Reviewing an antibody Fv against an SLH domain-containing protein

A tryptophan on a helix is the most distinctive residue of this site, which also takes in neighbouring loops and strands. The target is an SLH domain-containing protein from Eubacteriales, possibly a single domain of it, and the binder is an antibody Fv. Nothing here was measured: every structure and every effect on binding is a computed prediction.

Target sequence: MEQGLTDTFHPDTPATRADTVTYLWKLAGKPSANDTVTFTDVAPGTEYADAVAWAVEQGITSGTSATTFSPDTTCTRGQIVTFLYRNFAE

Starting design: VH: QVQLVQSGAEVKKPGSSVKVSCKASGGTFSKSFFSWVRQAPGQGLEWMGRISVKSGIANYAQKFQGRVTITADKSTSTAYMELSSLRSEDTAVYYCARDEKVRFGGSYILAMAVWGQGTAVTVSS VL: DIQMTQSPSSLSASVGDRVTITCRASQSVSEFLSWYQQKPGKAPKLLIYAADNLQSGVPSRFSGSGSGTDFTLTITSLQPEDFATYYCQQSHGFGVTFGQGTKVEIK

Predicted structure:
């Protein structure tokens, strides 16, 4: 986890798929993805592009098609919070 | 070729826990994904969760959040599923499966290509 | 969660028949759909992945089609060893769900 990072994950607001995988990726220490993962709706070089590639490579989530990730689609907060607790609170 | 051998049948009391093992042989365990699927008598298949052995990160079906823990031990090439606070409704055969990561366009699909033989768990008073 | 509904729940057919089984998703799953065969007392066996890709070792009489919400498994010449229960399974996004199953019985 990055030093000085304030809690930007707010359980009362909707999280996008991009926000979700970025938060998980940061908690995991911003690991590199080893495989090429490309989606037409995820611009190369953005911070969440690395998080998306990692999350898909690790089987945490999938793309929404062979070529799209749908980074702006919202996720259920309850599922995300419980997933984070079970994997990172220990 | 990959083979998965599961621990033997269990009889449990309500309120207790069960931990099922799944020993893998063949393939590369440290880079593998393992899913757990259960099947109650006369019922269909129900996915419980999956672990990435490389990352140690598990993804759980919402129904089982808080009661299931999926782990992997690289030193013994064994995946585990532990289900706590057992109820009679948890009576089922529990399967482990090794997911195969398959290229799909610019991404991947995970499919449960290799299955263990199943472990019958009976929960009764 | 994405619900997967199979039709029919059961069917009876003769050896040599063409059999189709359908699977409908409550929302689009794109091509993230797999088919499994399960014989009584046995673990499931992967048949089809990514909607229409035949798994290695599976006979060519099995095929899959569809995308989005509507999918079909076809057996073009039913054999005695094909009586089993068939399940579709989606893996779109963060979760995995199975259909309720279709039992195929040989007349």
């Amino acid at each position: 986890m990055e030093q000085g990072l304030t809690d930007t994950f707010h359980p009362d607001t909707p999280a996008t798929r991009a926000d979700t995988v970025t938060y998980l990726w940061k908690l995991a220490g911003k690991p590199s993805a080893n495989d090429t993962v490309t989606f037409t709706d995820v611009a190369p070089g953005t911070e969440y592009a690395d998080a998306v590639a990692w999350a898909v490579e690790q089987g945490i989530t999938s793309g929404t098609s062979a070529t799209t990730f749908s980074p702006d689609t919202t996720c259920t907060r309850g599922q995300i919070v419980t997933f984070l607790y079970r994997n990172f609170a220990e | 070729q990959v083979q998965l051998v599961q621990s033997g049948a269990e009889v449990k009391k309500p309120g207790s826990s069960v931990k099922v093992s799944c020993k893998a042989s063949g393939g590369t365990f440290s880079k593998s994904f393992f899913s757990w699927v259960r099947q109650a008598p006369g019922q269909g298949l129900e996915w419980m969760g999956r672990i990435s052995v490389k990352s140690g990160i598990a993804n759980y079906a919402q129904k089982f959040q808080g009661r299931v823990t999926i782990t992997a031990d690289k030193s013994t090439s064994t995946a585990y599923m532990e289900l706590s606070s057992l109820r009679s409704e948890d009576t089922a055969v529990y399967y482990c499966a090794r997911d195969e990561k398959v290229r799909f366009g610019g991404s991947y699909i995970l499919a449960m290509a290799v299955w263990g033989q199943g472990t019958a768990v009976t929960v009764s008073s | 969660d994405i619900q997967m509904t199979q039709s029919p729940s059961s069917l009876s057919a003769s050896v040599g028949d063409r059999v189709t089984i359908t699977c409908r998703a409550s929302q689009s799953v794109s091509e993230f759909l797999s088919w499994y065969q399960q014989k009584p007392g046995k673990a499931p066996k992967l048949l089809i992945y990514a909607a229409d890709n035949l798994q290695s070792g599976v006979p060519s009489r099995f095929s899959g089609s569809g995308s989005g919400t509507d999918f079909t498994l076809t057996i073009t010449s039913l054999q005695p060893e094909d009586f089993a229960t068939y399940y579709c399974q989606q893996s779109h996004g963060f979760g995995v769900t199975f259909g309720q199953g279709t039992k195929v019985e040989i007349k």

Numbering runs sequentially along each chain. Binder residues are marked VH or VL, and unmarked residues, such as that tryptophan, W54, belong to the target. Each variant is built on and compared with the reference, the best design up to that point.

VH F33I replaces a CDR-H1 phenylalanine that rests against Q58. Grafting it onto the starting design improves the predicted grip, and this becomes the reference. The isoleucine only grazes Q58 and G59, but VH N59 gains a hydrogen bond to the I60 backbone and VH L110 reaches G59, while VH S55 trades its hydrogen bond to Q58 for simple contact. Removing the ring probably lets the neighbours settle closer.

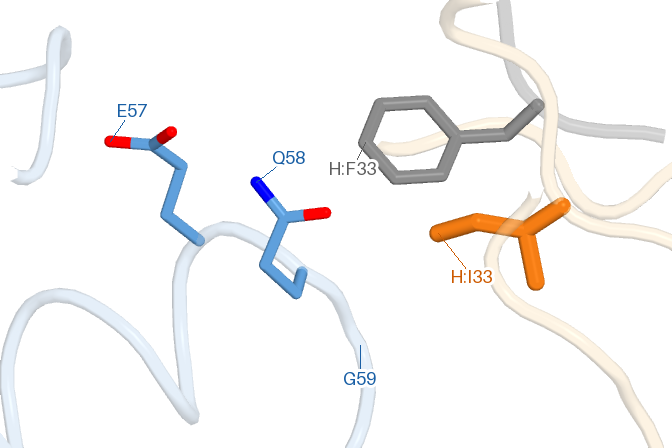
VH F33I near E57, Q58 and G59, with the old side chain in gray, the new one in orange and target residues in blue. These views use one predicted model apiece and draw its polar contacts as dashes; the discussion ignores those that don't recur across predictions.

The next variant combines VH S55L, VH G56H, VH I57V and VL F32Y. In CDR-H2, the serine touches Q58, the glycine makes a backbone hydrogen bond with Y85, and the isoleucine meets W54, I60 and L84. The CDR-L1 phenylalanine covers S62 through S65. On this prediction, the set would make binding much weaker. The leucine reaches W54 and the tyrosine bonds to the G63 backbone, but the histidine finds no lasting partner, the valine only brushes N87, and VH N59 loses its bond to I60. CDR-H2 seems to be unseated, though no single replacement can be blamed.

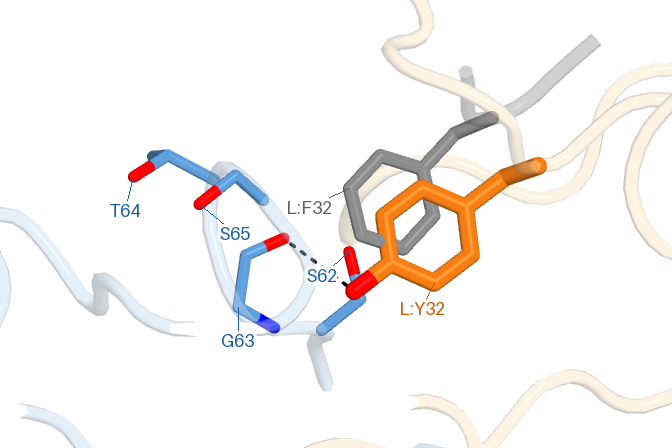
VL F32Y beside S62, G63, T64 and S65.

VH I57V alone trims a methyl group from the side chain touching W54, I60 and L84. The outcome is a more stable modelled complex, which becomes the reference. Valine keeps W54 and I60 and gives up L84. It may fit this hydrophobic patch more comfortably, although the contacts show no obvious gain. A replacement from an unsuccessful combination can thus be useful by itself.

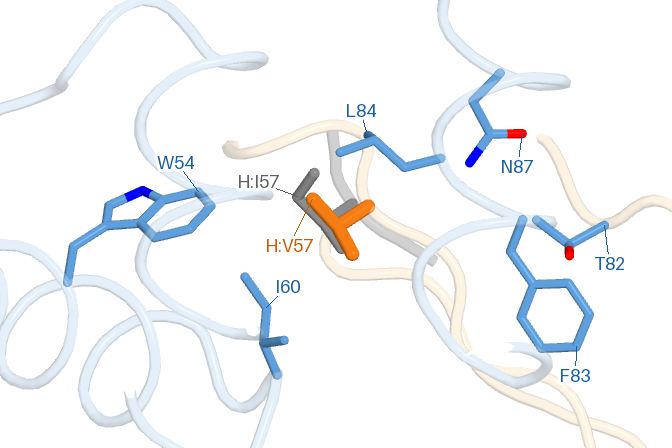
VH I57V among W54, I60, F83 and L84.

VH R103K changes a CDR-H3 arginine that forms a salt bridge with D35. Adding it to the reference leaves the predicted grip about the same, so arginine stays. Lysine makes only glancing contact with D35, suggesting that a long, positive side chain can serve without a well-formed bridge.

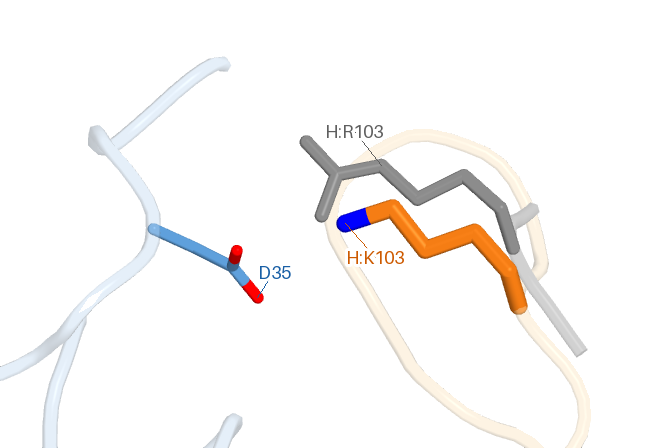
VH R103K next to D35.

VH G105L puts a side chain on a CDR-H3 glycine that lightly touches T38 and A66. Binding is predicted to be much weaker. The variant cannot be placed reliably on the target, so its contacts are unknown. The loop may lack room for leucine or need a backbone shape that glycine allows.

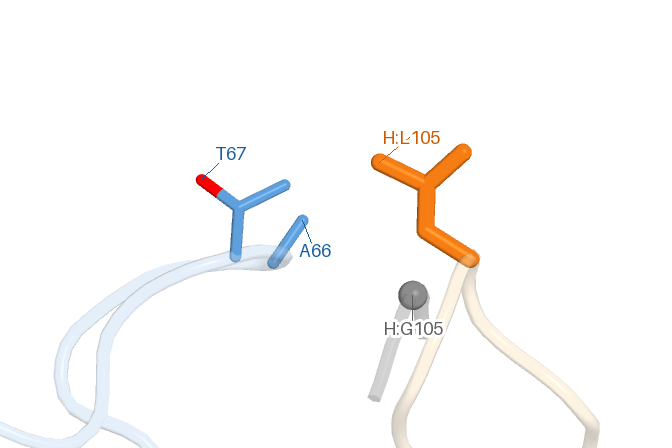
VH G105L near A66 and T67.

Another variant joins VH V57Y, VH N59M, VH S107Y and VL F32L. The valine touches W54 and I60, the asparagine bonds to the I60 backbone, the CDR-H3 serine meets F39 and bonds to the G63 backbone, and the phenylalanine lies over S62, G63 and S65. Together they strongly destabilize the modelled complex. VH Y107 spreads across V37, F39, V56 and the S62 loop, but the Fv shifts, VH Y57 moves to A28 and R86, and VL L32 hardly reaches the target. VH R50, VH S52 and VH M59 all lack the earlier hydrogen bonds to the target backbone. Broader contact in one place apparently cannot offset these losses, whichever replacement causes them.

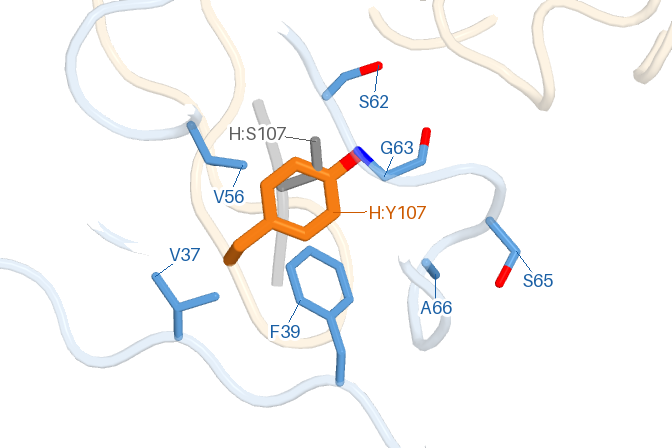
VH S107Y among V37, F39, V56, S62, G63 and A66.

VH R103E reverses the charge of the arginine paired with D35. Introducing it loosens the predicted grip, and it is set aside. Glutamate has no stable target contact, plausibly because the aspartate repels it. Although a few contacts form elsewhere, VH R50, VH S52 and VH S107 lose their bonds to the backbone of I60, Q58 and G63, respectively.

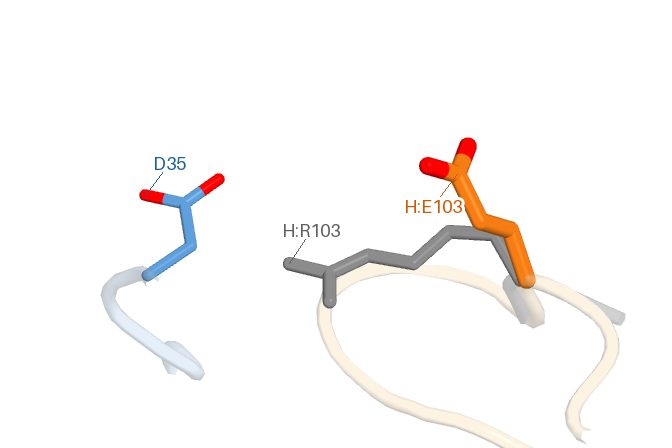
VH R103E and the target's D35.

VH R103A cuts the same salt-bridging arginine back to a methyl group. On this prediction, binding would be much weaker. Alanine does not engage the target, and the same bonds to the backbone disappear, despite a new salt bridge between VH K54 and E57. The series points to a preference for positive charge, but the contacts do not explain why alanine fares worse than glutamate.

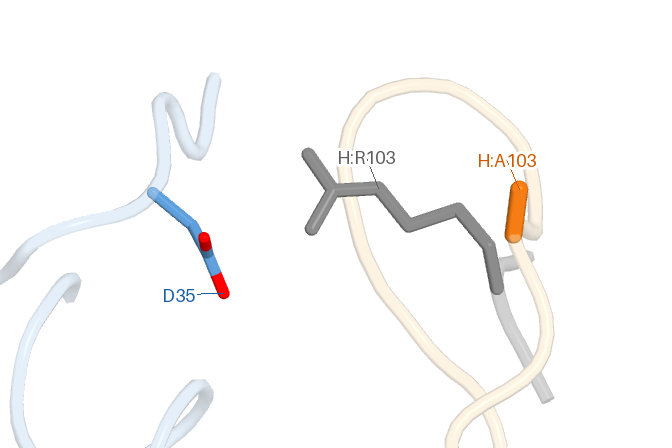
VH R103A and the target's D35.

VH S52M replaces a CDR-H2 serine that hydrogen-bonds to both the side chain and backbone of Q58. The result is a less stable modelled complex. Methionine lies against G59 and I60 but cannot reproduce those bonds. VH R50 also loses its bond to I60, VH K54 leaves Q58, and VH S55 leaves W54. A small hydroxyl seems better suited to this polar spot than a long, greasy chain.

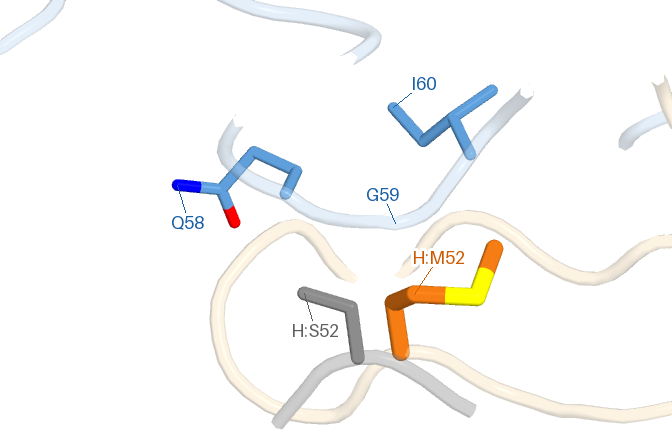
VH S52M beside Q58, G59 and I60.

VL F94N swaps out a CDR-L3 ring nestled among T20, V21, I60, T61 and C75. Grafting it onto the reference greatly loosens the predicted grip. Asparagine hydrogen-bonds to R17 and T61, but the ring's packing is gone, as is the bond from VH R50 to I60. The new polar contacts probably cannot repay the loss of buried hydrophobic surface.

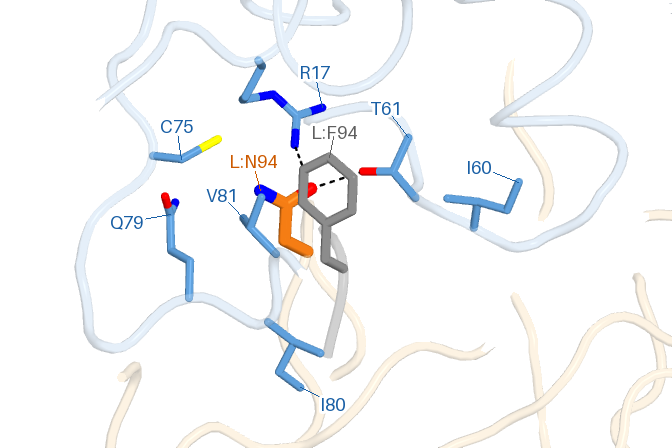
VL F94N near R17, I60, T61 and C75.

VH I33W places the largest aromatic side chain where isoleucine skims Q58 and G59. The prediction is for much weaker binding, and no trustworthy arrangement of the complex emerges. Since isoleucine also does better than phenylalanine here, limited space is the likely explanation.

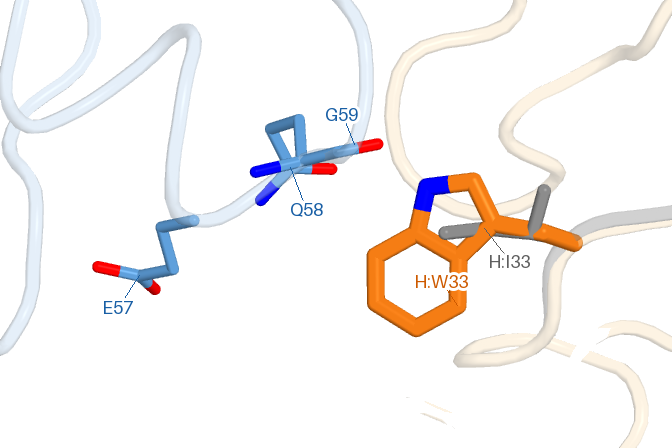
VH I33W near E57, Q58 and G59, with the variant laid onto the earlier design's pose.

VL F32V shortens the residue lying across S62, G63 and S65. The modelled complex is strongly destabilized. Valine scarcely reaches S62 and G63, the Fv shifts, and VH R50 and VH S52 lose their bonds to the target backbone. The flat ring probably braces the Fv against this loop of small residues. The earlier tyrosine and leucine came with other replacements, so they say less about the position.

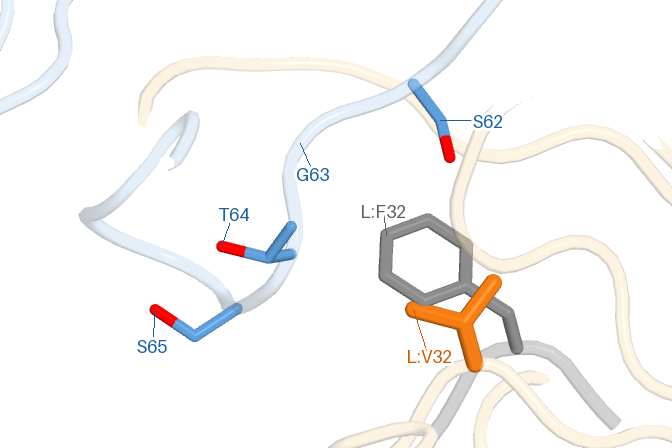
VL F32V beside S62, G63, T64 and S65.

The next variant brings together VH T28D, VH S55A, VH F104Y and VL S30D. The CDR-H1 threonine has no regular target contact, VH S55 touches W54 and Q58, the CDR-H3 phenylalanine meets A66, and the CDR-L1 serine brushes T64, S65 and A66. The combination improves the predicted grip and becomes the reference. VH D28 stays out of contact, VH A55 keeps both partners, VH Y104 extends to S65, and VL D30 settles against S65. The backbone of VL F94 also gains a hydrogen bond to T61. A closer fit around S65 may contribute, but the credit belongs to the whole set.

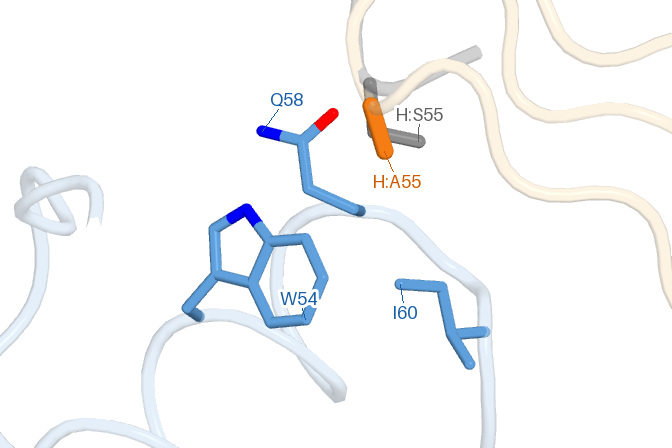
VH S55A next to W54, Q58 and I60.

VH S52A, VH Y108K, VL F32L and VL G95L are tested together. The serine bonds to Q58, the CDR-H3 tyrosine lies against V56 and E57, the phenylalanine covers S62 and G63, and the CDR-L3 glycine has no consistent partner. On this prediction, they would make binding much weaker. The lysine forms a salt bridge with D35 and VL L95 reaches Q79, but the alanine only grazes Q58 and VL L32 moves to T64. The Fv is displaced, VH V57 leaves W54, and VL H92 and VL G93 lose bonds to the backbone of T64 and S62. The damage fits the earlier single replacements at VH 52 and VL 32, without being traceable to either.

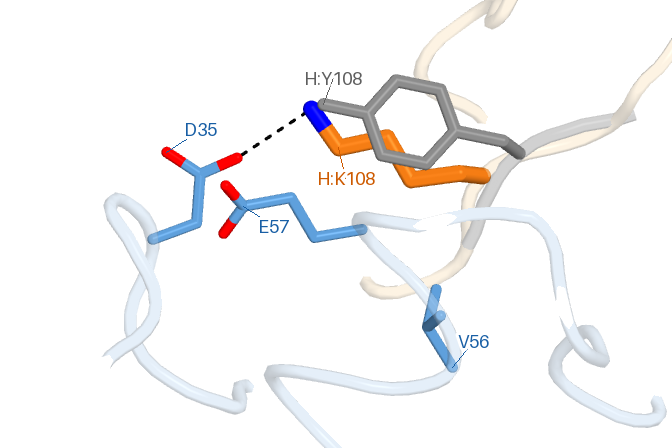
VH Y108K near D35, V56 and E57.

VH A55R puts a long, charged side chain where alanine tucks against W54 and Q58. The outcome is a far less stable predicted complex, with no dependable placement from which to read contacts. Serine and alanine both fit here, so arginine is probably too bulky, or its charge unsuited to lying against the helix.

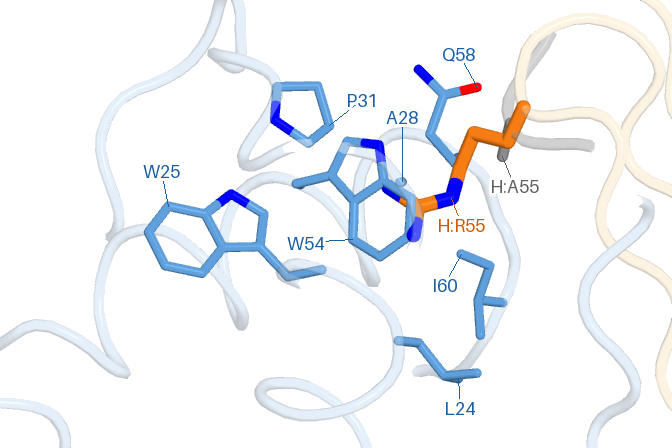
VH A55R near L24, W25, W54, Q58 and I60, with the variant laid onto the earlier design's pose.

VH G106A adds a methyl group to a CDR-H3 glycine whose backbone bonds to that of A66. This leaves the predicted grip essentially unchanged, and the reference keeps glycine. Alanine preserves the bond and touches F39, so there appears to be room for a methyl but little reward for it.

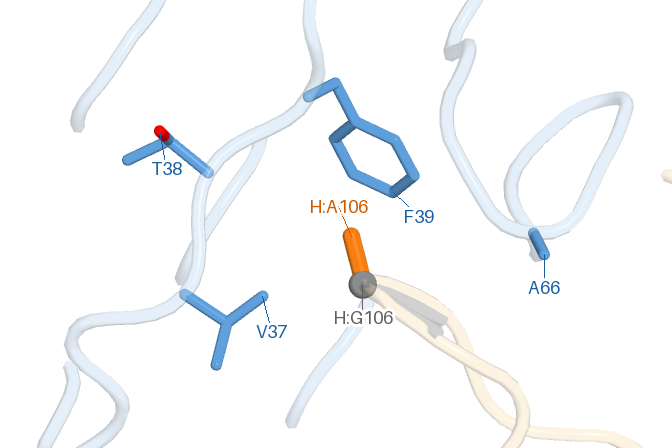
VH G106A among V37, T38, F39 and A66.

The best design overall carries VH T28D, VH F33I, VH S55A, VH I57V, VH F104Y and VL S30D. It is predicted to bind far better than the starting design, and its interface is modelled with confidence.

Final design: VH: QVQLVQSGAEVKKPGSSVKVSCKASGGDFSKSIFSWVRQAPGQGLEWMGRISVKAGVANYAQKFQGRVTITADKSTSTAYMELSSLRSEDTAVYYCARDEKVRYGGSYILAMAVWGQGTAVTVSS VL: DIQMTQSPSSLSASVGDRVTITCRASQSVDEFLSWYQQKPGKAPKLLIYAADNLQSGVPSRFSGSGSGTDFTLTITSLQPEDFATYYCQQSHGFGVTFGQGTKVEIK

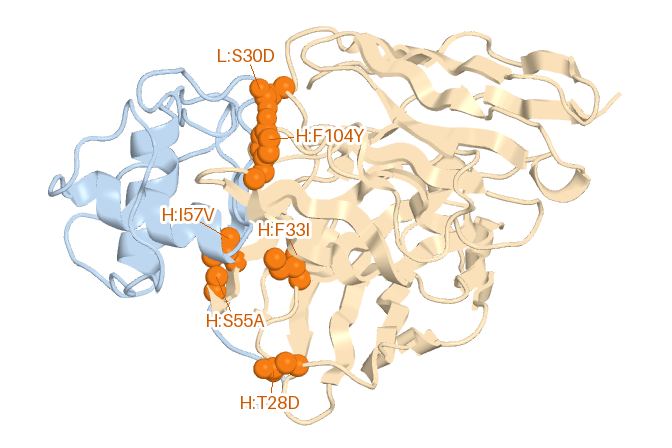
The whole final complex, with the target in pale blue, the binder in pale orange and side chains that differ from the start as orange spheres.

For this target, the predictions favor a binder that follows the exposed backbone from Q58 to A66, with hydrogen bonds from VH R50, VH S52, VH N59, VH G106, VH S107 and CDR-L3. They favor phenylalanine at VL 94 for the patch around V21, I60 and C75, phenylalanine at VL 32 over S62 and G63, and arginine or lysine at VH 103 near D35. Around W54, Q58 and I60 they prefer compact side chains: isoleucine at VH 33, serine at VH 52, alanine or serine at VH 55 and valine at VH 57. Glycine suits VH 105, while VH 106 also accepts alanine. They argue against added bulk at VH 33, 52, 55 or 105, removing the positive charge at VH 103, and giving up either VL ring. New contacts are a poor trade in these models when they come with a displaced Fv or broken bonds to the target backbone.